Interviewer: What surface does this minibinder cover on its target, a DUF177 domain-containing protein from Thermincola?

Designer: It lies across a helix bearing both hydrophobic and acidic side chains, the loop that follows it, and some neighbouring strands. The structures and outcomes are all computed by a model, with nothing measured in an assay.

Interviewer: The target sequence is: MVIDISKVKRTPELRETFQLREQMEPITNGKDRIEFSEPVEITGKIENTGGKLIVLGNISARLRLTCSRCLEQYPHELATSFERAFRLTPEDASAEGSEEETEIISGEKLDLTDMIVESILLELPMKQVCSEECKGLCKKCGINLNKTACNCEDDDIDPRFEVLKNYFKS

The starting binder, 79 residues long, is: NLVILLYFKFRKFMDKAYELIRENPNISYAELYNLIEENIEEFLESVKGLLSRRKFRYMEKKIRKRAFKEFFEYWEELQ

The predicted pose of the binder on its target:
Amino acid sequence: MVIDISKVKRTPELRETFQLREQMEPITNGKDRIEFSEPVEITGKIENTGGKLIVLGNISARLRLTCSRCLEQYPHELATSFERAFRLTPEDASAEGSEEETEIISGEKLDLTDMIVESILLELPMKQVCSEECKGLCKKCGINLNKTACNCEDDDIDPRFEVLKNYFKS
Amino acid sequence: NLVILLYFKFRKFMDKAYELIRENPNISYAELYNLIEENIEEFLESVKGLLSRRKFRYMEKKIRKRAFKEFFEYWEELQ
């Protein structure tokens, strides 16, 4: 997710809009992944304030999330925004009123990927369930109770172990 | 990359917390509050030195507001 900043970088007080629509790689950590079911759409503005570039963006994404109760994947739509300031010279690093980590731009292109990923992660719901009526997995046999009923009783035996025991007897 | 890693660790905790609430609907308000607070604080401390102060404060405000609201709403549904 890259924008060309060559003109706005060189022109104080210039404002430009930008639009991106690109397929993003899944957000992964080992086995954990969040997939983008469609290209991510970004609309935004970039402004040169004389010493900084201010980038504003609106994100629209369609994700595939994993239900925390039944472990099935389900679609999730989100919209969020970001705002970031970038310094144009090293002298601006000591400027008052900005964060210590205000990044310096040294090239003619700006990669928005990290700020988009961070903005998406922060907007995700804390309760990630496929529906409010999700019945989850049976604690005894592990079957998806939304798809199949089971007759497991509430005891201490791991239900998946019981299923495997019967499977091998056949 | 590190923020992504810490997000998924936090996500797994939050999923487990929802399961605990569901299995123990008689958990007291004080017990639920302490469970949420302790784990949010642990997560925030683990990322504090990795984020700018502005981004850390924004993340903290957003996580606290959403987590307490969503967990207490779920807990109330089960009462």
């Amino acid at each position: 997710m890259v924008i060309d900043i060559s003109k706005v970088k060189r022109t104080p007080e210039l404002r430009e809009t930008f639009q991106l629509r690109e397929q993003m790689e899944p957000i992964t950590n080992g086995k954990d992944r969040i997939e983008f079911s469609e290209p991510v759409e970004i609309t935004g503005k970039i402004e040169n304030t004389g010493g900084k570039l201010i980038v504003l963006g609106n994100i629209s994404a369609r994700l595939r999330l994993t239900c925390s109760r039944c472990l099935e994947q389900y679609p999730h739509e989100l919209a969020t925004s970001f705002e970031r300031a970038f310094r144009l010279t090293p002298e601006d690093a000591s400027a008052e009123g900005s964060e210590e980590e205000t990044e310096i731009i040294s090239g003619e292109k700006l990669d928005l990927t990290d700020m988009i990923v961070e903005s998406i992660l922060l907007e995700l719901p804390m309760k990630q369930v496929c529906s409010e009526e999700c019945k989850g997995l049976c604690k005894k046999c592990g079957i998806n109770l939304n798809k199949t009923a089971c007759n497991c009783e509430d005891d201490d035996i791991d239900p998946r172990f019981e299923v495997l025991k019967n499977y091998f007897k056949s | 990359n590190l923020v992504i890693l810490l997000y998924f660790k936090f996500r797994k905790f939050m999923d487990k917390a929802y399961e605990l609430i569901r299995e123990n609907p008689n958990i007291s308000y004080a017990e639920l509050y302490n469970l949420i607070e302790e784990n949010i604080e642990e997560f925030l401390e683990s990322v504090k030195g990795l984020l700018s102060r502005r981004k850390f404060r924004y993340m903290e405000k957003k996580i606290r507001k959403r987590a307490f609201k969503e967990f207490f709403e779920y807990w109330e549904e089960l009462q």

Each round makes substitutions in the best design so far and is compared with it. What does Phe8Met do, in the binder's first helix?

Designer: Predicted binding is much weaker. Phe8 rests against the target's Asn29, Asp32 and Ile34, and with methionine there the binder cannot be placed reliably. Methionine is also hydrophobic, but it is narrow and flexible, so this strand surface probably needs the broad, rigid ring. Phe8 stays.

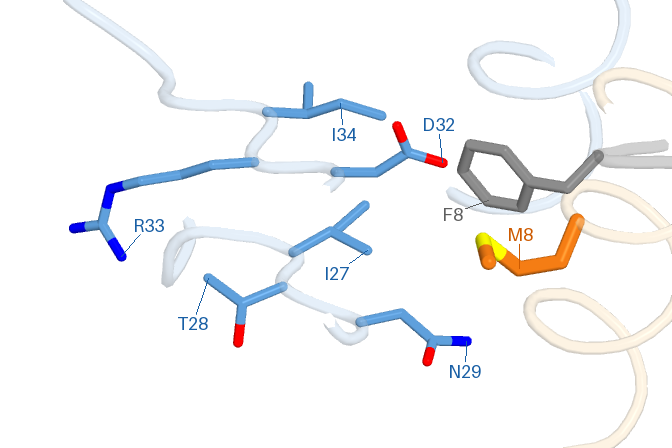
Phe8Met beside the target's Asn29, Asp32 and Ile34, with the old side chain gray, the new one orange and target residues blue. Only one of the repeated predictions is pictured each time, with dashes for its possible hydrogen bonds; the text goes by what most predictions agree on, which may be fewer bonds.

Interviewer: What about Asp15Gly, further along that helix?

Designer: It is expected to hurt. Asp15 touches Ser68 in a target loop, and the variant's position on the target is uncertain. Glycine removes the side chain and tends to destabilize helices, either of which could account for the loss. We keep the aspartate.

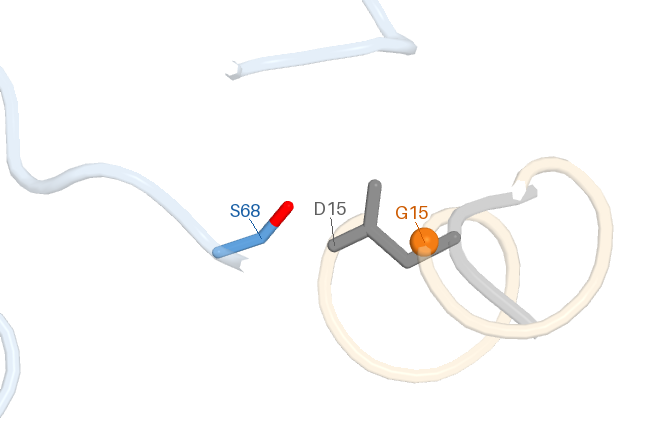
Asp15Gly with the target's Ser68.

Interviewer: And Tyr18Lys/Tyr58Trp, in the first and third helices?

Designer: The pair is expected to reduce affinity. Tyr18 lies against the target's Met126 and Lys127 and hydrogen-bonds to the Lys127 backbone, while Tyr58 meets Leu122. The variant yields no dependable binding arrangement. Lysine might bring an unwelcome positive charge near Lys127, or tryptophan might be too bulky beside Leu122, but their effects cannot be separated. Neither is kept.

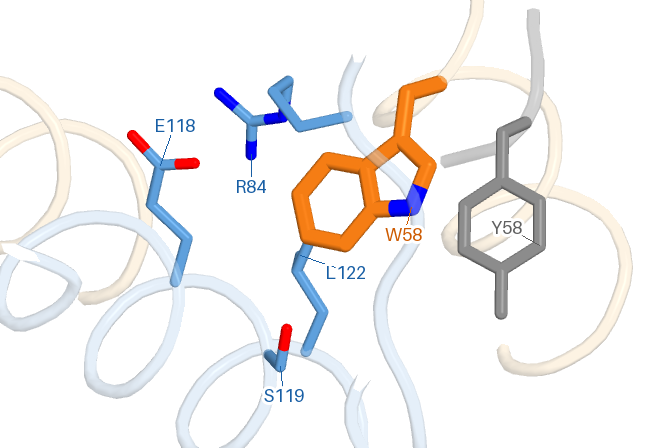
Tyr58Trp near the target's Arg84, Glu118, Ser119 and Leu122.

Interviewer: How does Leu50Ile fare in the second helix?

Designer: Predicted binding is essentially unchanged. Neither side chain makes lasting contact with the target, and the two match in size and hydrophobicity, so the interface presumably feels little difference. Leu50 remains.

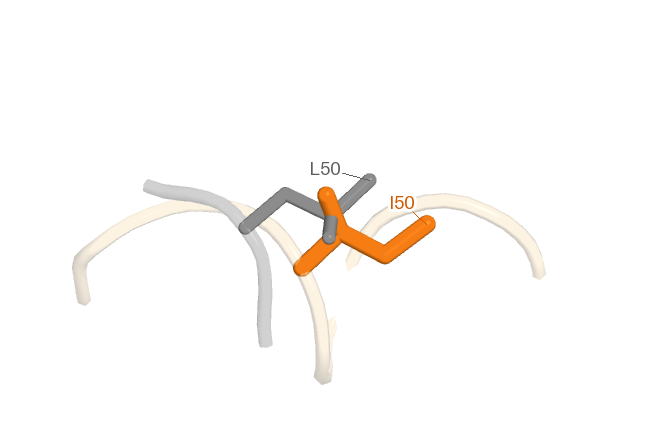
Leu50Ile, with no target residue near enough to draw.

Interviewer: What happens with Tyr7Phe/Leu51Lys?

Designer: Together they are expected to enhance affinity, and both carry forward. Tyr7, in the first helix, contacts the target's Leu121 and Leu124 and hydrogen-bonds to Gln128. Phenylalanine lacks the hydroxyl for that bond, but keeps both leucines and adds Met126, a fitting environment for a nonpolar ring.

Nearby binder residues adjust. Arg11 now hydrogen-bonds to Gln128, giving up its bonds to the Pro125 and Met126 backbone and its packing against Met126. Ile4 reaches Leu121, and Met14 reaches Met126. Position 51, in the second helix, has no persistent target contact before or after, though lysine might suit an exposed site better. Since the substitutions come together, neither can take the credit alone.

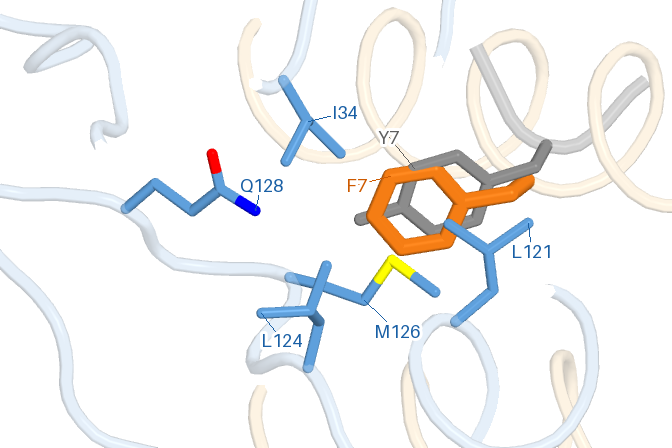
Tyr7Phe among the target's Ile34, Leu121, Leu124, Met126 and Gln128.

Interviewer: What does Lys55Phe do in the third helix?

Designer: It is expected neither to help nor to hurt. Lys55 forms a salt bridge with the target's Glu118 and a backbone hydrogen bond with Glu101. Phenylalanine instead leans against Glu118 and Leu122, and the binder shifts. Its Phe8 gains Ile27 and Arg11 recovers its bonds to the Pro125 and Met126 backbone, while Val3 loses Glu118, Ile4 loses Leu121 and Phe7 loses Leu124. The gains and losses seem to cancel, so Lys55 is retained.

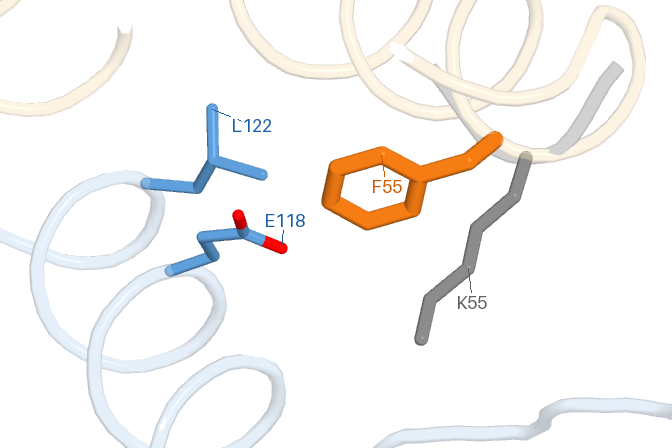
Lys55Phe with the target's Glu118 and Leu122, the old binder overlaid on the new pose.

Interviewer: And Phe10Gly, in the first helix?

Designer: That is expected to hurt badly. Phe10 sits against the target's Met126, and without it no trustworthy placement emerges. An aromatic ring is a good partner for methionine's sulfur and hydrocarbon chain. Glycine probably leaves a gap there and may also loosen the binder's own fold. We keep Phe10.

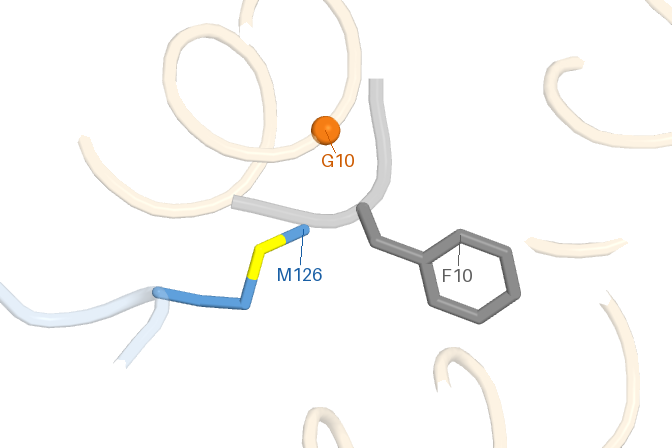
Phe10Gly next to the target's Met126.

Interviewer: What comes of Arg57Lys, in the third helix?

Designer: Predicted binding is stronger, and this becomes the best design so far. Both residues are positive, and neither holds a steady contact with the target. Elsewhere, the binder's Lys16, Leu20 and Arg22 gain contacts with the target's Tyr167, Leu164 and Arg69, respectively, while Lys55 loses its backbone bond to Glu101. Nothing at position 57 itself explains the gain.

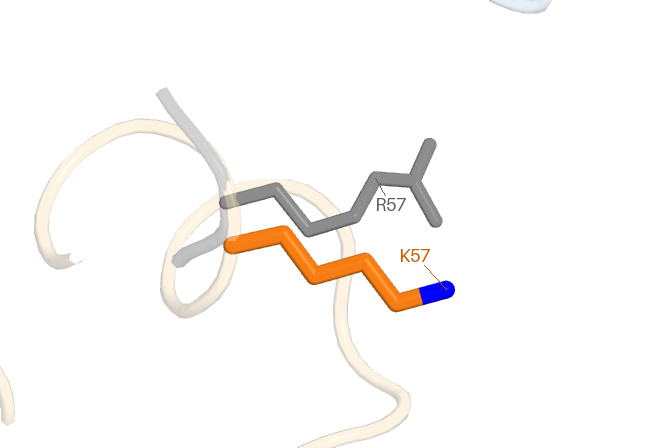
Arg57Lys, with no target residue close enough to show.

Interviewer: How about Phe13Ile, in the first helix?

Designer: It is expected to enhance affinity greatly, and it is kept. Phe13 only grazes Phe168 near the target's C-terminus, and the smaller isoleucine has no regular target contact. The binder's Lys16 lets go of Tyr167 and Phe168, Leu20 lets go of Leu164, and Arg66 gains contact with Pro125. Perhaps releasing the target's tail lets the binder settle better on the main site, but the contacts do not account for so large a gain.

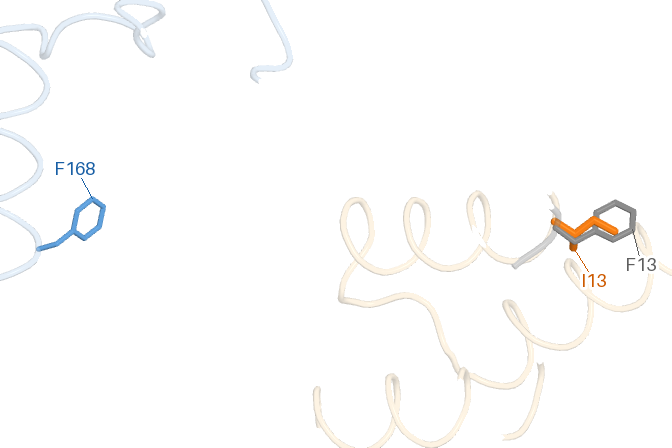
Phe13Ile with the target's Phe168.

Interviewer: What does Ile4Val do near the binder's N-terminus?

Designer: No real change in affinity is expected. Ile4 contacts the target's Ile27 and Val117, whereas valine keeps Ile27 and trades Val117 for Leu121. This hydrophobic patch apparently accepts either branched side chain. Ile4 stays.

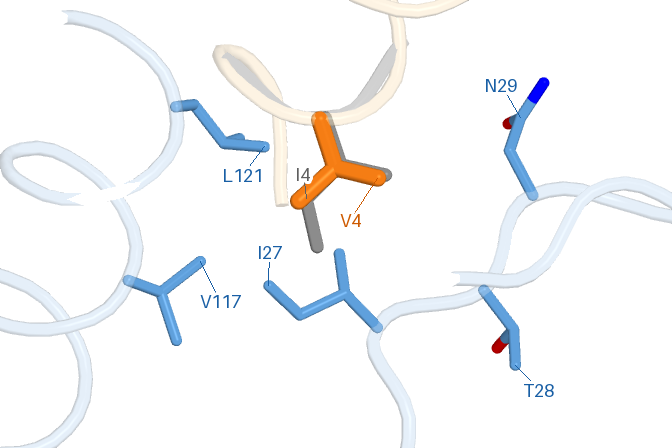
Ile4Val near the target's Ile27, Thr28, Asn29, Val117 and Leu121.

Interviewer: And Arg53Lys, in the loop before the third helix?

Designer: Predicted binding stays about level. The positive charge is preserved and neither residue engages the target consistently, so there seems little to gain or lose. The substitution is not carried forward.

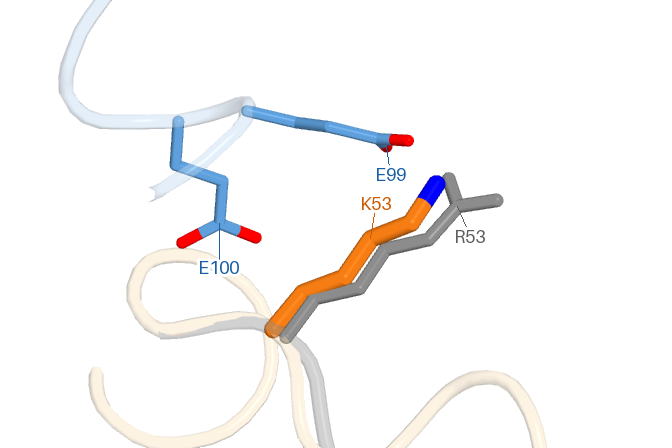
Arg53Lys with the target's Glu99 and Glu100.

Interviewer: What about Arg54Ser, at the start of the third helix?

Designer: It makes little difference to predicted binding. Arg54 forms a salt bridge with the target's Glu99 in the starting design, but has no stable contact in the best design so far. Serine just brushes Glu100 and Glu101. Losing the charge appears to cost little, although with no gain Arg54 remains.

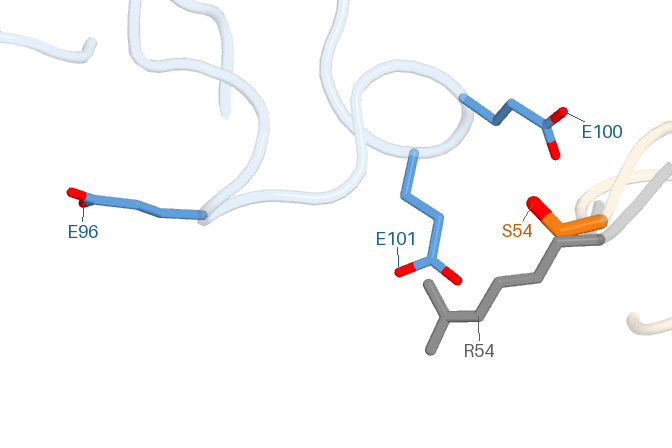
Arg54Ser near the target's Glu96, Glu100 and Glu101.

Interviewer: And Arg54Lys at the same position?

Designer: Expected affinity is about the same, so arginine stays. Lysine makes only a glancing contact with the target's Glu101. With arginine, serine and lysine all performing alike, this acidic stretch probably offers position 54 no firm anchor.

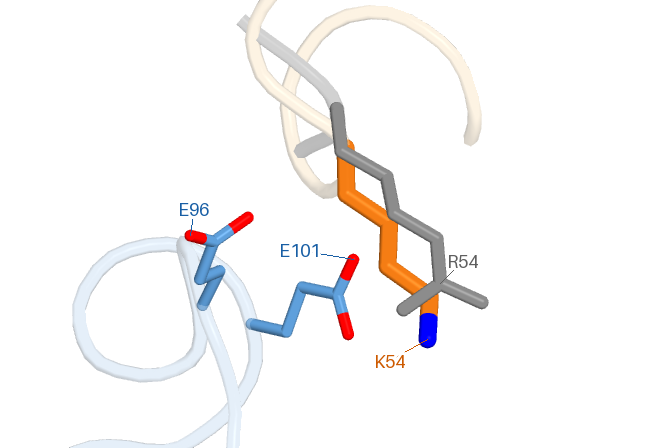
Arg54Lys near the target's Glu96 and Glu101.

Interviewer: How does Leu5Ile fare in the first helix?

Designer: The prediction for binding hardly moves. Both side chains skim the target's Asn29, suggesting a position on the rim where branching matters little. Elsewhere, the binder's Arg66 loses its hydrogen bond to the Glu123 backbone without evident cost. Leu5 is retained.

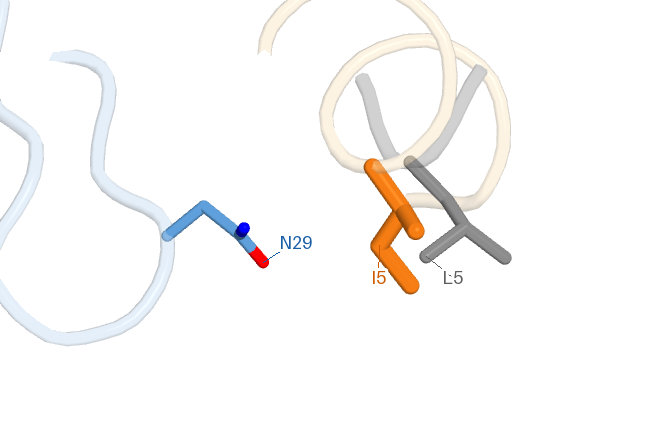
Leu5Ile beside the target's Asn29.

Interviewer: What does Arg66Trp do in the third helix?

Designer: Predicted binding is far weaker, and the substitution is dropped. Arg66 hydrogen-bonds to the backbone of the target's Glu123 and Leu124 and lies along Leu124 and Pro125. With tryptophan, the binding arrangement becomes uncertain. Arginine's flexible chain ends in several hydrogen-bond donors suited to backbone carbonyls, a geometry that a bulky indole probably cannot reproduce.

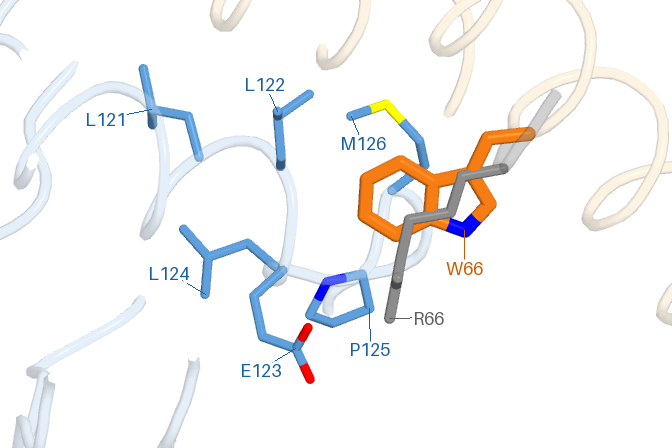
Arg66Trp overlaid on the earlier design's pose, beside the target's Leu121 through Met126.

Interviewer: Which design comes out best overall?

Designer: The one carrying Tyr7Phe/Phe13Ile/Leu51Lys/Arg57Lys. Its predicted binding is much stronger than the starting design's, and its interface is modelled with confidence. Its sequence is: NLVILLFFKFRKIMDKAYELIRENPNISYAELYNLIEENIEEFLESVKGLKSRRKFKYMEKKIRKRAFKEFFEYWEELQ

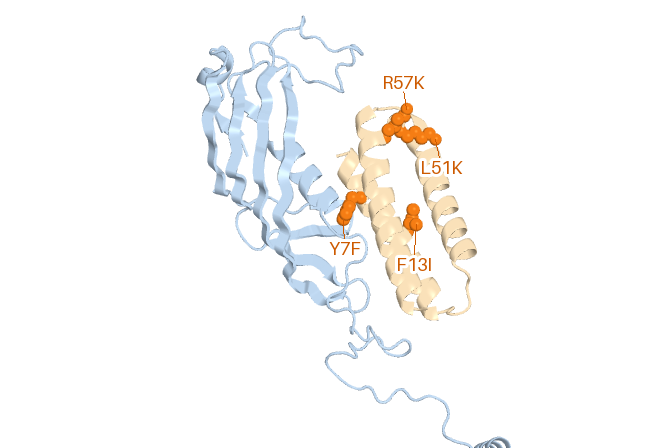
The whole final complex, with the target pale blue, the binder pale orange and side chains that differ from the start as orange spheres.

Interviewer: So what does this target want from a binder?

Designer: The predictions favor hydrophobic side chains along the first helix. That means isoleucine or valine at position 4 against the target's Ile27, and phenylalanine at 8 against Asn29, Asp32 and Ile34. Phenylalanine at 7 covers Ile34, Leu121, Leu124 and Met126, though it was only tried together with Leu51Lys. From the third helix, the binder's Met59 and Lys62 cover Leu122, while Ile63 and Ala67 meet Met126.

They also favor polar side chains that reach the target's exposed backbone: Arg66 to Glu123 and Leu124, Glu70 to Met126 and Lys127, and Arg11 to Met126, with a further bond to Gln128. The binder's Tyr18 and Tyr74 flank Lys127. Isoleucine is preferred to phenylalanine at 13 and lysine to arginine at 57, for reasons the contacts leave unclear, while the substitutions tried at 5, 50, 53, 54 and 55 matter little.

The predictions argue against methionine at 8, tryptophan at 66 and the Tyr18Lys/Tyr58Trp pair. They also disfavor glycine at 10 or 15, even though neither position holds a steady target contact in the final model, which hints that the first helix needs to stay well formed.